Designing an antibody against sigma-70 region 2

A tyrosine, part aromatic surface and part hydrogen-bond partner, sat among the helices of the binding site, in a hydrophobic patch bordered by charged residues. It belonged to our target, an RNA polymerase sigma-70 region 2 domain-containing protein from Actinomycetes.

The target sequence was: MGLLDIYDTALPQVHGYLLSRCRDRTVAQDLTAETFLAAVTAARKQPTPPITTGWLIGVARHKHRHSVPDAAVSRS

The starting antibody Fv was: VH: EVQLVESGAEVVKPGASVKMSCKASGYTFTFYSLHWIKQTPGQGLEWIGAIDPDDGDTSYTQKFKVKATLTSDKSSSTAYMQLSSLTSEDSAVYFCARVVFDPIVIFPYWGQGTSVTVSS VL: DIVMTQSPASLTVSLGQRATISCRASKSVYYKDVDVLHWYQQRPGQPPKLLIYLADLLRSGVPARFNGSGSGTDFTLNIHPVEEEDAATYYCQHTREKPATFGSGTKLEIK

Structure prediction before any mutation:
Amino acid sequence: MGLLDIYDTALPQVHGYLLSRCRDRTVAQDLTAETFLAAVTAARKQPTPPITTGWLIGVARHKHRHSVPDAAVSRS
Amino acid sequence: EVQLVESGAEVVKPGASVKMSCKASGYTFTFYSLHWIKQTPGQGLEWIGAIDPDDGDTSYTQKFKVKATLTSDKSSSTAYMQLSSLTSEDSAVYFCARVVFDPIVIFPYWGQGTSVTVSS
Amino acid sequence: DIVMTQSPASLTVSLGQRATISCRASKSVYYKDVDVLHWYQQRPGQPPKLLIYLADLLRSGVPARFNGSGSGTDFTLNIHPVEEEDAATYYCQHTREKPATFGSGTKLEIK
């Protein structure tokens, strides 16, 4: 299963998770984007971790816990 | 199944405006930007611009900032592009395309294209 | 704007042989550990179809005979072995910055 297929199946769940944890929709959107960029990086590693929706939620949780209030996160 | 269905072909006179549509289905409309691409034999594929249906935010290639206006309607899951002050150089096929991997823009899904012919 | 230069503009390749299409960007398309360079196939009367994204990742369902390579400014699409159904125009595209621009296209003919 390719990365594009994982993105389409996982996006609502990752975004919904981050929306439930974040007060700001913009912050949740930015963390969602960062989560999927991490998946691209992981897909190139050897060995490649199994990139599942659960894996992505774990990454999203980690990024939420370590988000810095003054960090610039690009929109769009 | 993600589908983008564009409005039908248009034959219009110079100086007029045309508004075309791109109806999306098979996904949550507000989660993905929609982009518009122009295709001509002489200039190939040109990116026109994009709209974020969630908040209506738009961006355009400089060449198209005056020519094109992008809008969307959440309730009908439809994006629109209006082209103004048409000339023969606007005769083209116009595609809508949905991204994945925001902020990295990749287009796995395209509409079938709307042909616009500007004719005296 | 980043200018994408494709070569050749057209090529004719015998069935079963290798087609090689080049794409050069006027500025590096490297962004956050990936090259944001994509390849599309377009048959007449159809929209472009994504084949390869991020320089070398195959879209699900695309045959393994398609291979993308390169980095920074110089990229290559290889098709080996070429089959009848590969007759089409191929475009590279960057999405490193706005506007996302396309190469001028390479028309592949078989025989």

All structures and outcomes here came from prediction rather than measurement, and real binding may differ. Numbering is sequential along each chain; binder residues are marked VH or VL, and unmarked ones are the target's.

At the start, CDR-H3 lay across that tyrosine, Y7, and its hydrophobic neighbours. Around it, VH R98 paired with D8, VH D54 with R25, and VL D56 with R44. Each round altered the working design, meaning the best one so far.

Round 1. The replacement was F to D at VH position 101, whose ring had touched L3, L4, Y7, F36 and V40. For this variant, expected binding was on par with the working design's, so the phenylalanine stayed. The aspartate packed against Y7 and hydrogen-bonded to it, while VL K32 gained a salt bridge to E34. New polar contacts may have offset the lost packing.

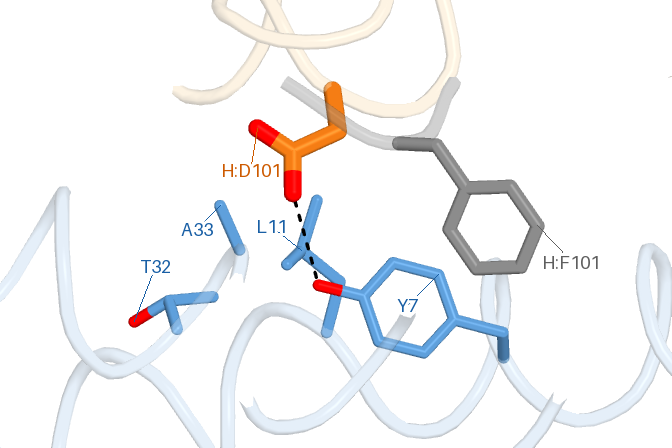
F to D at VH position 101, with the old binder overlaid on the new pose, the old side chain gray, the new one orange, and target Y7, L11, T32 and A33 blue. The close-ups each come from a single predicted structure, whose polar contacts are dashed; the text follows the consensus of the predictions, so the two can differ.

Round 2. VH received R to Y at position 98, F to D at 101, P to Y at 103 and I to T at 104. The arginine had paired with D8, and the others had covered the hydrophobic patch. The predicted result was a large loss. No reliable pose emerged, so contacts could not explain it.

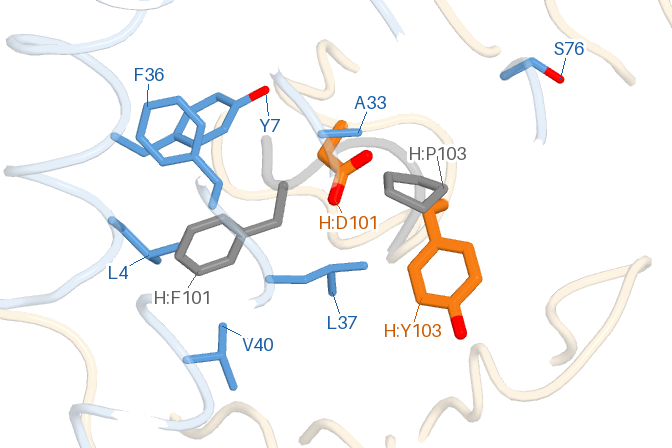
F to D at VH position 101 and P to Y at 103, overlaid on the earlier pose near Y7, A33, F36 and L37.

Round 3. Next came P to K at VH position 103, where proline had rested against A33 and L37. Carrying lysine, the binder improved in predicted binding and became the working design. The lysine kept the A33 contact and formed a salt bridge with D30, while VL K32 paired with E34. Matching this helix's acidic side with positive charges probably helped.

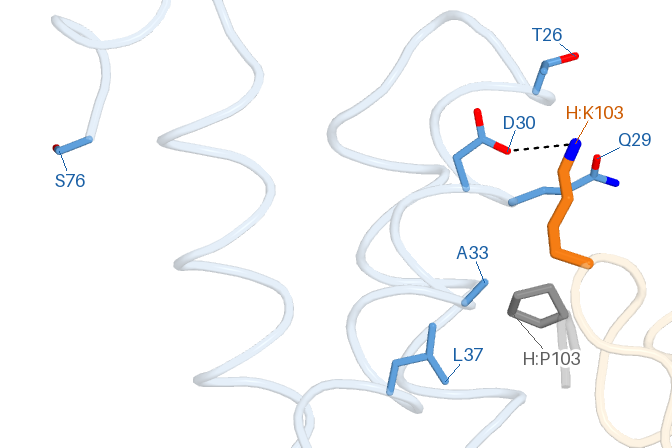
P to K at VH position 103, beside Q29, D30, A33 and L37.

Round 4. VH took F to L at position 31, P to T at 53, D to Y at 54 and D to N at 55. The phenylalanine had touched P12, the proline had no steady contact, VH D54 had paired with R25, and VH D55 had grazed it. On this prediction, the set made binding stronger, and all four were carried forward. Leucine still met P12, and tyrosine packed against R25 in place of the salt bridge. An aromatic ring can suit arginine's flat end, but no single replacement could be credited.

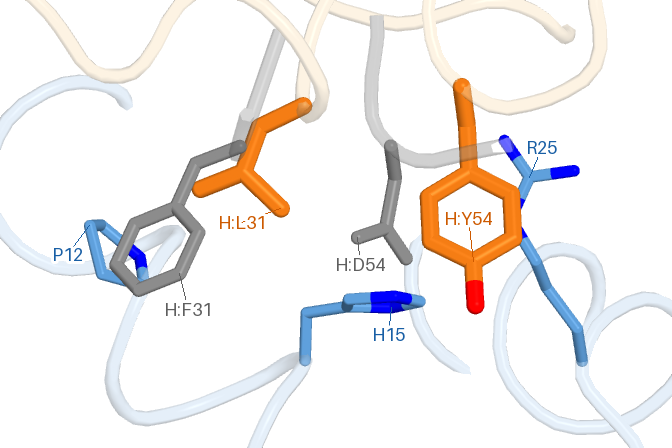
F to L at VH position 31 and D to Y at 54, with P12, H15 and R25.

Round 5. L to W at VH position 31, beside P12, came with three VL replacements: K to I at position 32, D to A at 56 and L to K at 57. The lysine had paired with E34 and the aspartate with R44, while VL L57 had brushed V40 and R44. In the model, the combination appeared strongly detrimental to binding. Tryptophan reached H15 and L19, and the new lysine met L3, but both salt bridges vanished, probably outweighing the added packing.

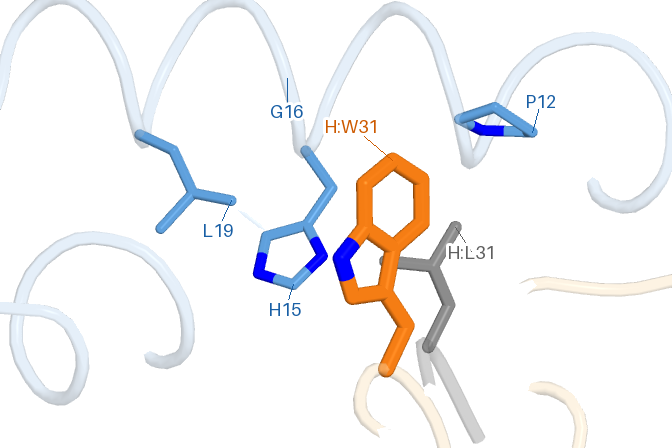
L to W at VH position 31, near P12, H15, G16 and L19.

Round 6. This round combined L to Y at VH position 31, K to R at VH 103, Y to N at VH 109 and D to Q at VL 33. The leucine had met P12 and the lysine D30 and A33; the other two had grazed D8 and R44, respectively. Expected binding was weaker than the working design's. Although VH Y31 spread onto H15, G16 and L19, the arginine made no bridge to D30 and the asparagine had no steady contact. Losing hold of those acids may have been the cost.

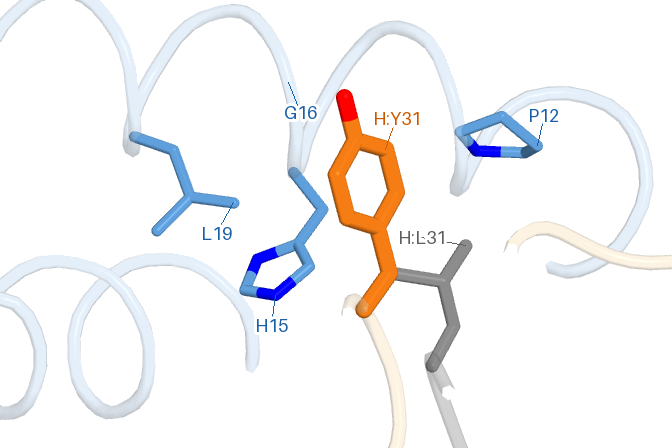
L to Y at VH position 31, near P12, H15, G16 and L19.

Round 7. K to R at VH position 103 was then tried alone, replacing the partner of D30 and A33. The computed binding call was essentially no change, and lysine stayed. Arginine kept both contacts and also lay against Q29. Either positive side chain seemed to serve, so this replacement alone did not account for round 6.

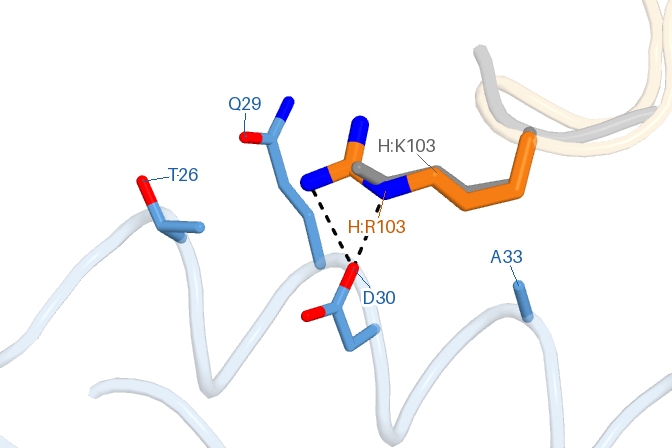
K to R at VH position 103, with T26, Q29, D30 and A33.

Round 8. The replacements were N to F at VH position 55, F to N at VH 101, Y to S at VL 53 and S to T at VL 60. In that order, the old residues had grazed R25, packed against Y7, A33 and F36, held L4, and hydrogen-bonded to D5. Carrying these, the binder was impaired in predicted binding. VH F55 met R25 and VL T60 added a bond to G2's backbone, but VH N101 kept only A33 and VL S53 scarcely reached L4. Poorer coverage of Y7 and L4 was a plausible cause.

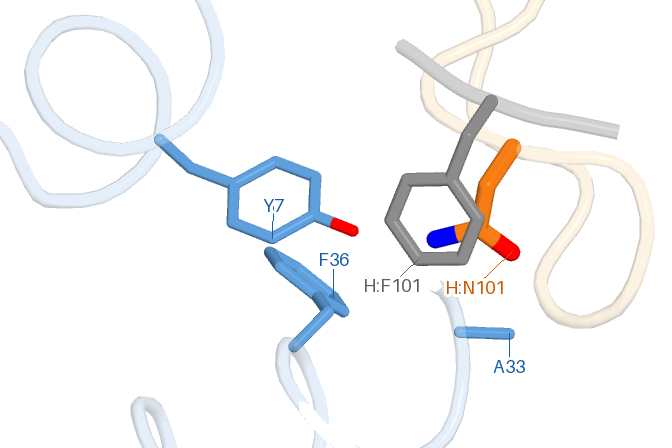
F to N at VH position 101, with Y7, A33 and F36.

Round 9. F to D at VH position 101 came up again, with the ring now against Y7, A33 and F36. On this prediction, it made binding much stronger, and it joined the working design. Aspartate hydrogen-bonded to Y7 and retained packing with Y7 and A33, while VH I104 picked up F36, VH K103 met Q29 and VH L31 met L11. The smaller residue may have let its neighbours settle closer. Since it had been neutral in round 1, its value apparently depended on the replacements adopted in between.

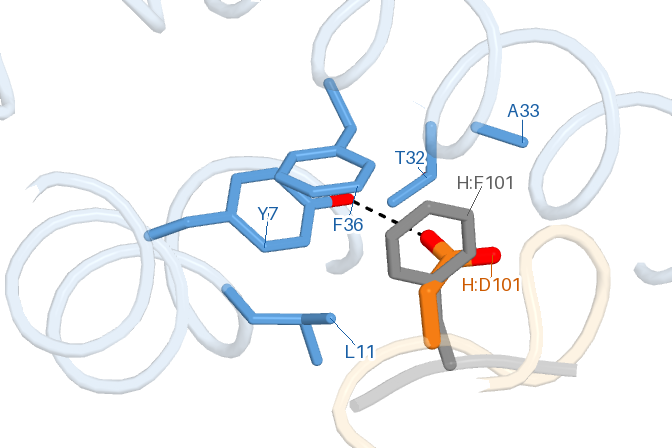
F to D at VH position 101, with Y7, L11, T32, A33 and F36.

Round 10. VH received D to W at position 101, D to Q at 102 and I to F at 104, alongside L to M at VL 54. The aspartates had hydrogen-bonded to Y7 and Q29, the isoleucine had touched F36 and L37, and the leucine F36, V40 and R44. The set appeared detrimental to modelled binding. Tryptophan left Y7 for H15, Q29 and T32, glutamine merely packed against Q29, and VH Y32 lost its bonds to D8. Extra bulk probably disturbed the polar contacts.

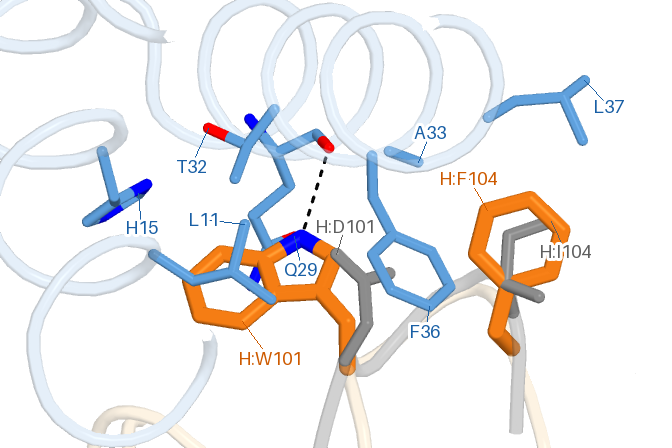
D to W at VH position 101 and I to F at 104, near H15, Q29, T32, A33, F36 and L37.

Round 11. VH took D to G at position 52, R to W at 98, D to E at 102 and Y to W at 109. The first two had formed salt bridges with R25 and D8, and the others hydrogen bonds with Q29 and D8. Expected binding was far weaker than the working design's. All those bonds disappeared, leaving the new residues only packing against Q29 and D8, and VH D101 lost Y7. Large rings seemed poor substitutes for the polar partners of D8, though the blame could not be divided.

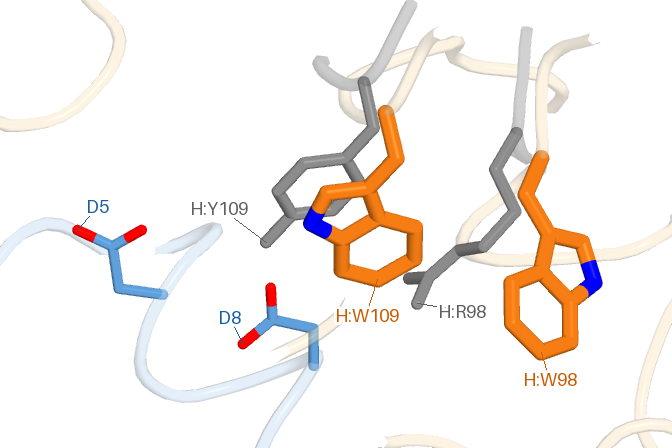
Y to W at VH position 109 and R to W at 98, with D5 and D8.

Round 12. D to E at VL position 33 lengthened a side chain that had only brushed R44. The predicted binding call was no real change, and aspartate stayed. Glutamate made no steady contact, suggesting that this peripheral position had contributed little.

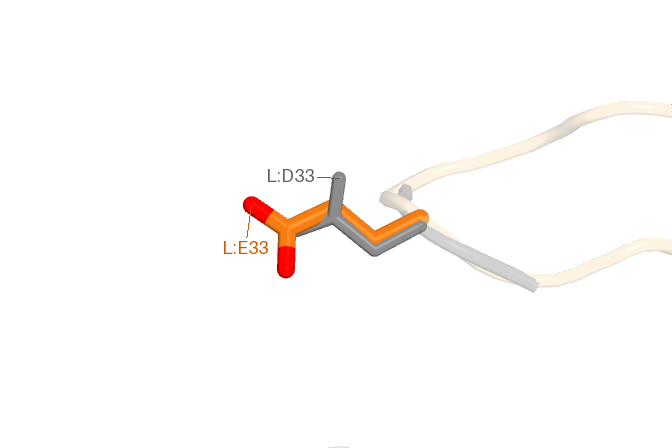
D to E at VL position 33, with no target residue near enough to draw.

Round 13. Y to G at VH position 54 and K to Y at VH 103 accompanied R to Y at VL 96 and K to L at VL 98. VH Y54 had touched R25, and VH K103 had met Q29, D30 and A33; neither VL residue had a steady contact. Carrying these, the binder was severely impaired in predicted binding. VL L98 reached S76, but glycine lost R25, a hydrogen bond replaced the D30 salt bridge, and VH D101 lost Y7. Those losses probably acted together.

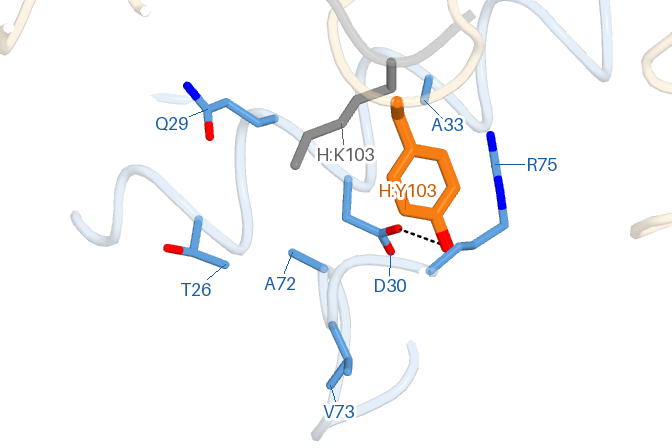
K to Y at VH position 103, near T26, Q29, D30 and A33.

Round 14. Four VH residues reverted to their starting identities: L to F at position 31, Y to D at 54, D to F at 101 and K to P at 103. Their partners had included L11, R25, Y7 and D30, respectively. On this prediction, the reversions made binding much weaker. VH D54 regained its bridge to R25, but the Y7 hydrogen bond, the D30 bridge and the bond from VH D102 to Q29 were gone. This again pointed to the polar contacts of CDR-H3.

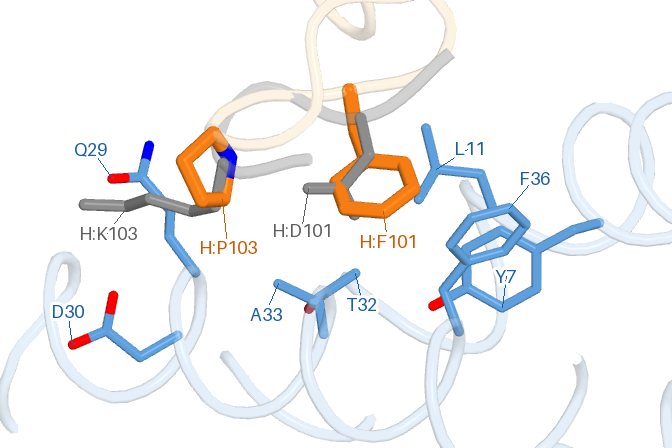
D to F at VH position 101 and K to P at 103, with Y7, Q29, D30, A33 and F36.

Round 15. VH received N to D at position 55, D to N at 102 and K to R at 103, with T to S at VL 95. The old VH residues had grazed R25, bonded to Q29 and paired with D30, respectively; the threonine had no steady contact. The set appeared inconsequential for modelled binding and was not kept. VH D55 paired with R25, and arginine held D30 while bonding to Q29 and T26's backbone. These gains may have been cancelled as VH N102 loosened from Q29 and VH I106 left L4 and F36.

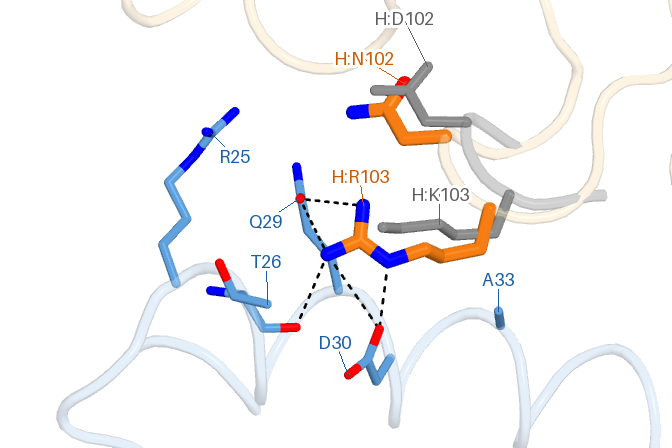
K to R at VH position 103 and D to N at 102, with R25, T26, Q29, D30 and A33.

The best design was therefore that of round 9, with predicted binding far stronger than at the start. It carried VH L31, T53, Y54, N55, D101 and K103, with VL unchanged.

Its sequence was: VH: EVQLVESGAEVVKPGASVKMSCKASGYTFTLYSLHWIKQTPGQGLEWIGAIDTYNGDTSYTQKFKVKATLTSDKSSSTAYMQLSSLTSEDSAVYFCARVVDDKIVIFPYWGQGTSVTVSS VL: DIVMTQSPASLTVSLGQRATISCRASKSVYYKDVDVLHWYQQRPGQPPKLLIYLADLLRSGVPARFNGSGSGTDFTLNIHPVEEEDAATYYCQHTREKPATFGSGTKLEIK

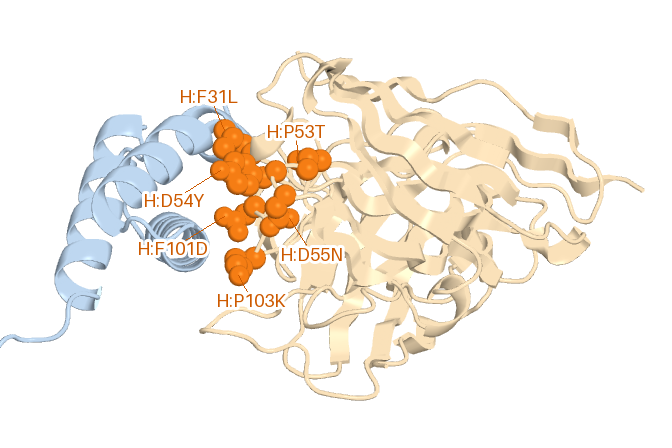
The final complex, with the target pale blue, the binder pale orange, and side chains differing from the start as orange spheres.

So what did this target want? The predictions favored a CDR-H3 with aspartate at VH 101 for Y7, provided its surroundings suited it, and lysine or arginine at VH 103 for D30. These choices had the clearest support, from single replacements. Hydrophobic side chains at VH 100, 104 and 106 and VL 53 and 54 covered L4, F36, L37 and V40.

On the less direct evidence of combined replacements, the predictions favored keeping VH R98, Y32 and Y109 around D8, VH D52 and Y54 against R25, VL K32 opposite E34, and VL D56 opposite R44. They disfavored combinations that crowded CDR-H3 with large aromatics, or that gave up the salt bridges to D8, D30, E34 and R44 for extra packing.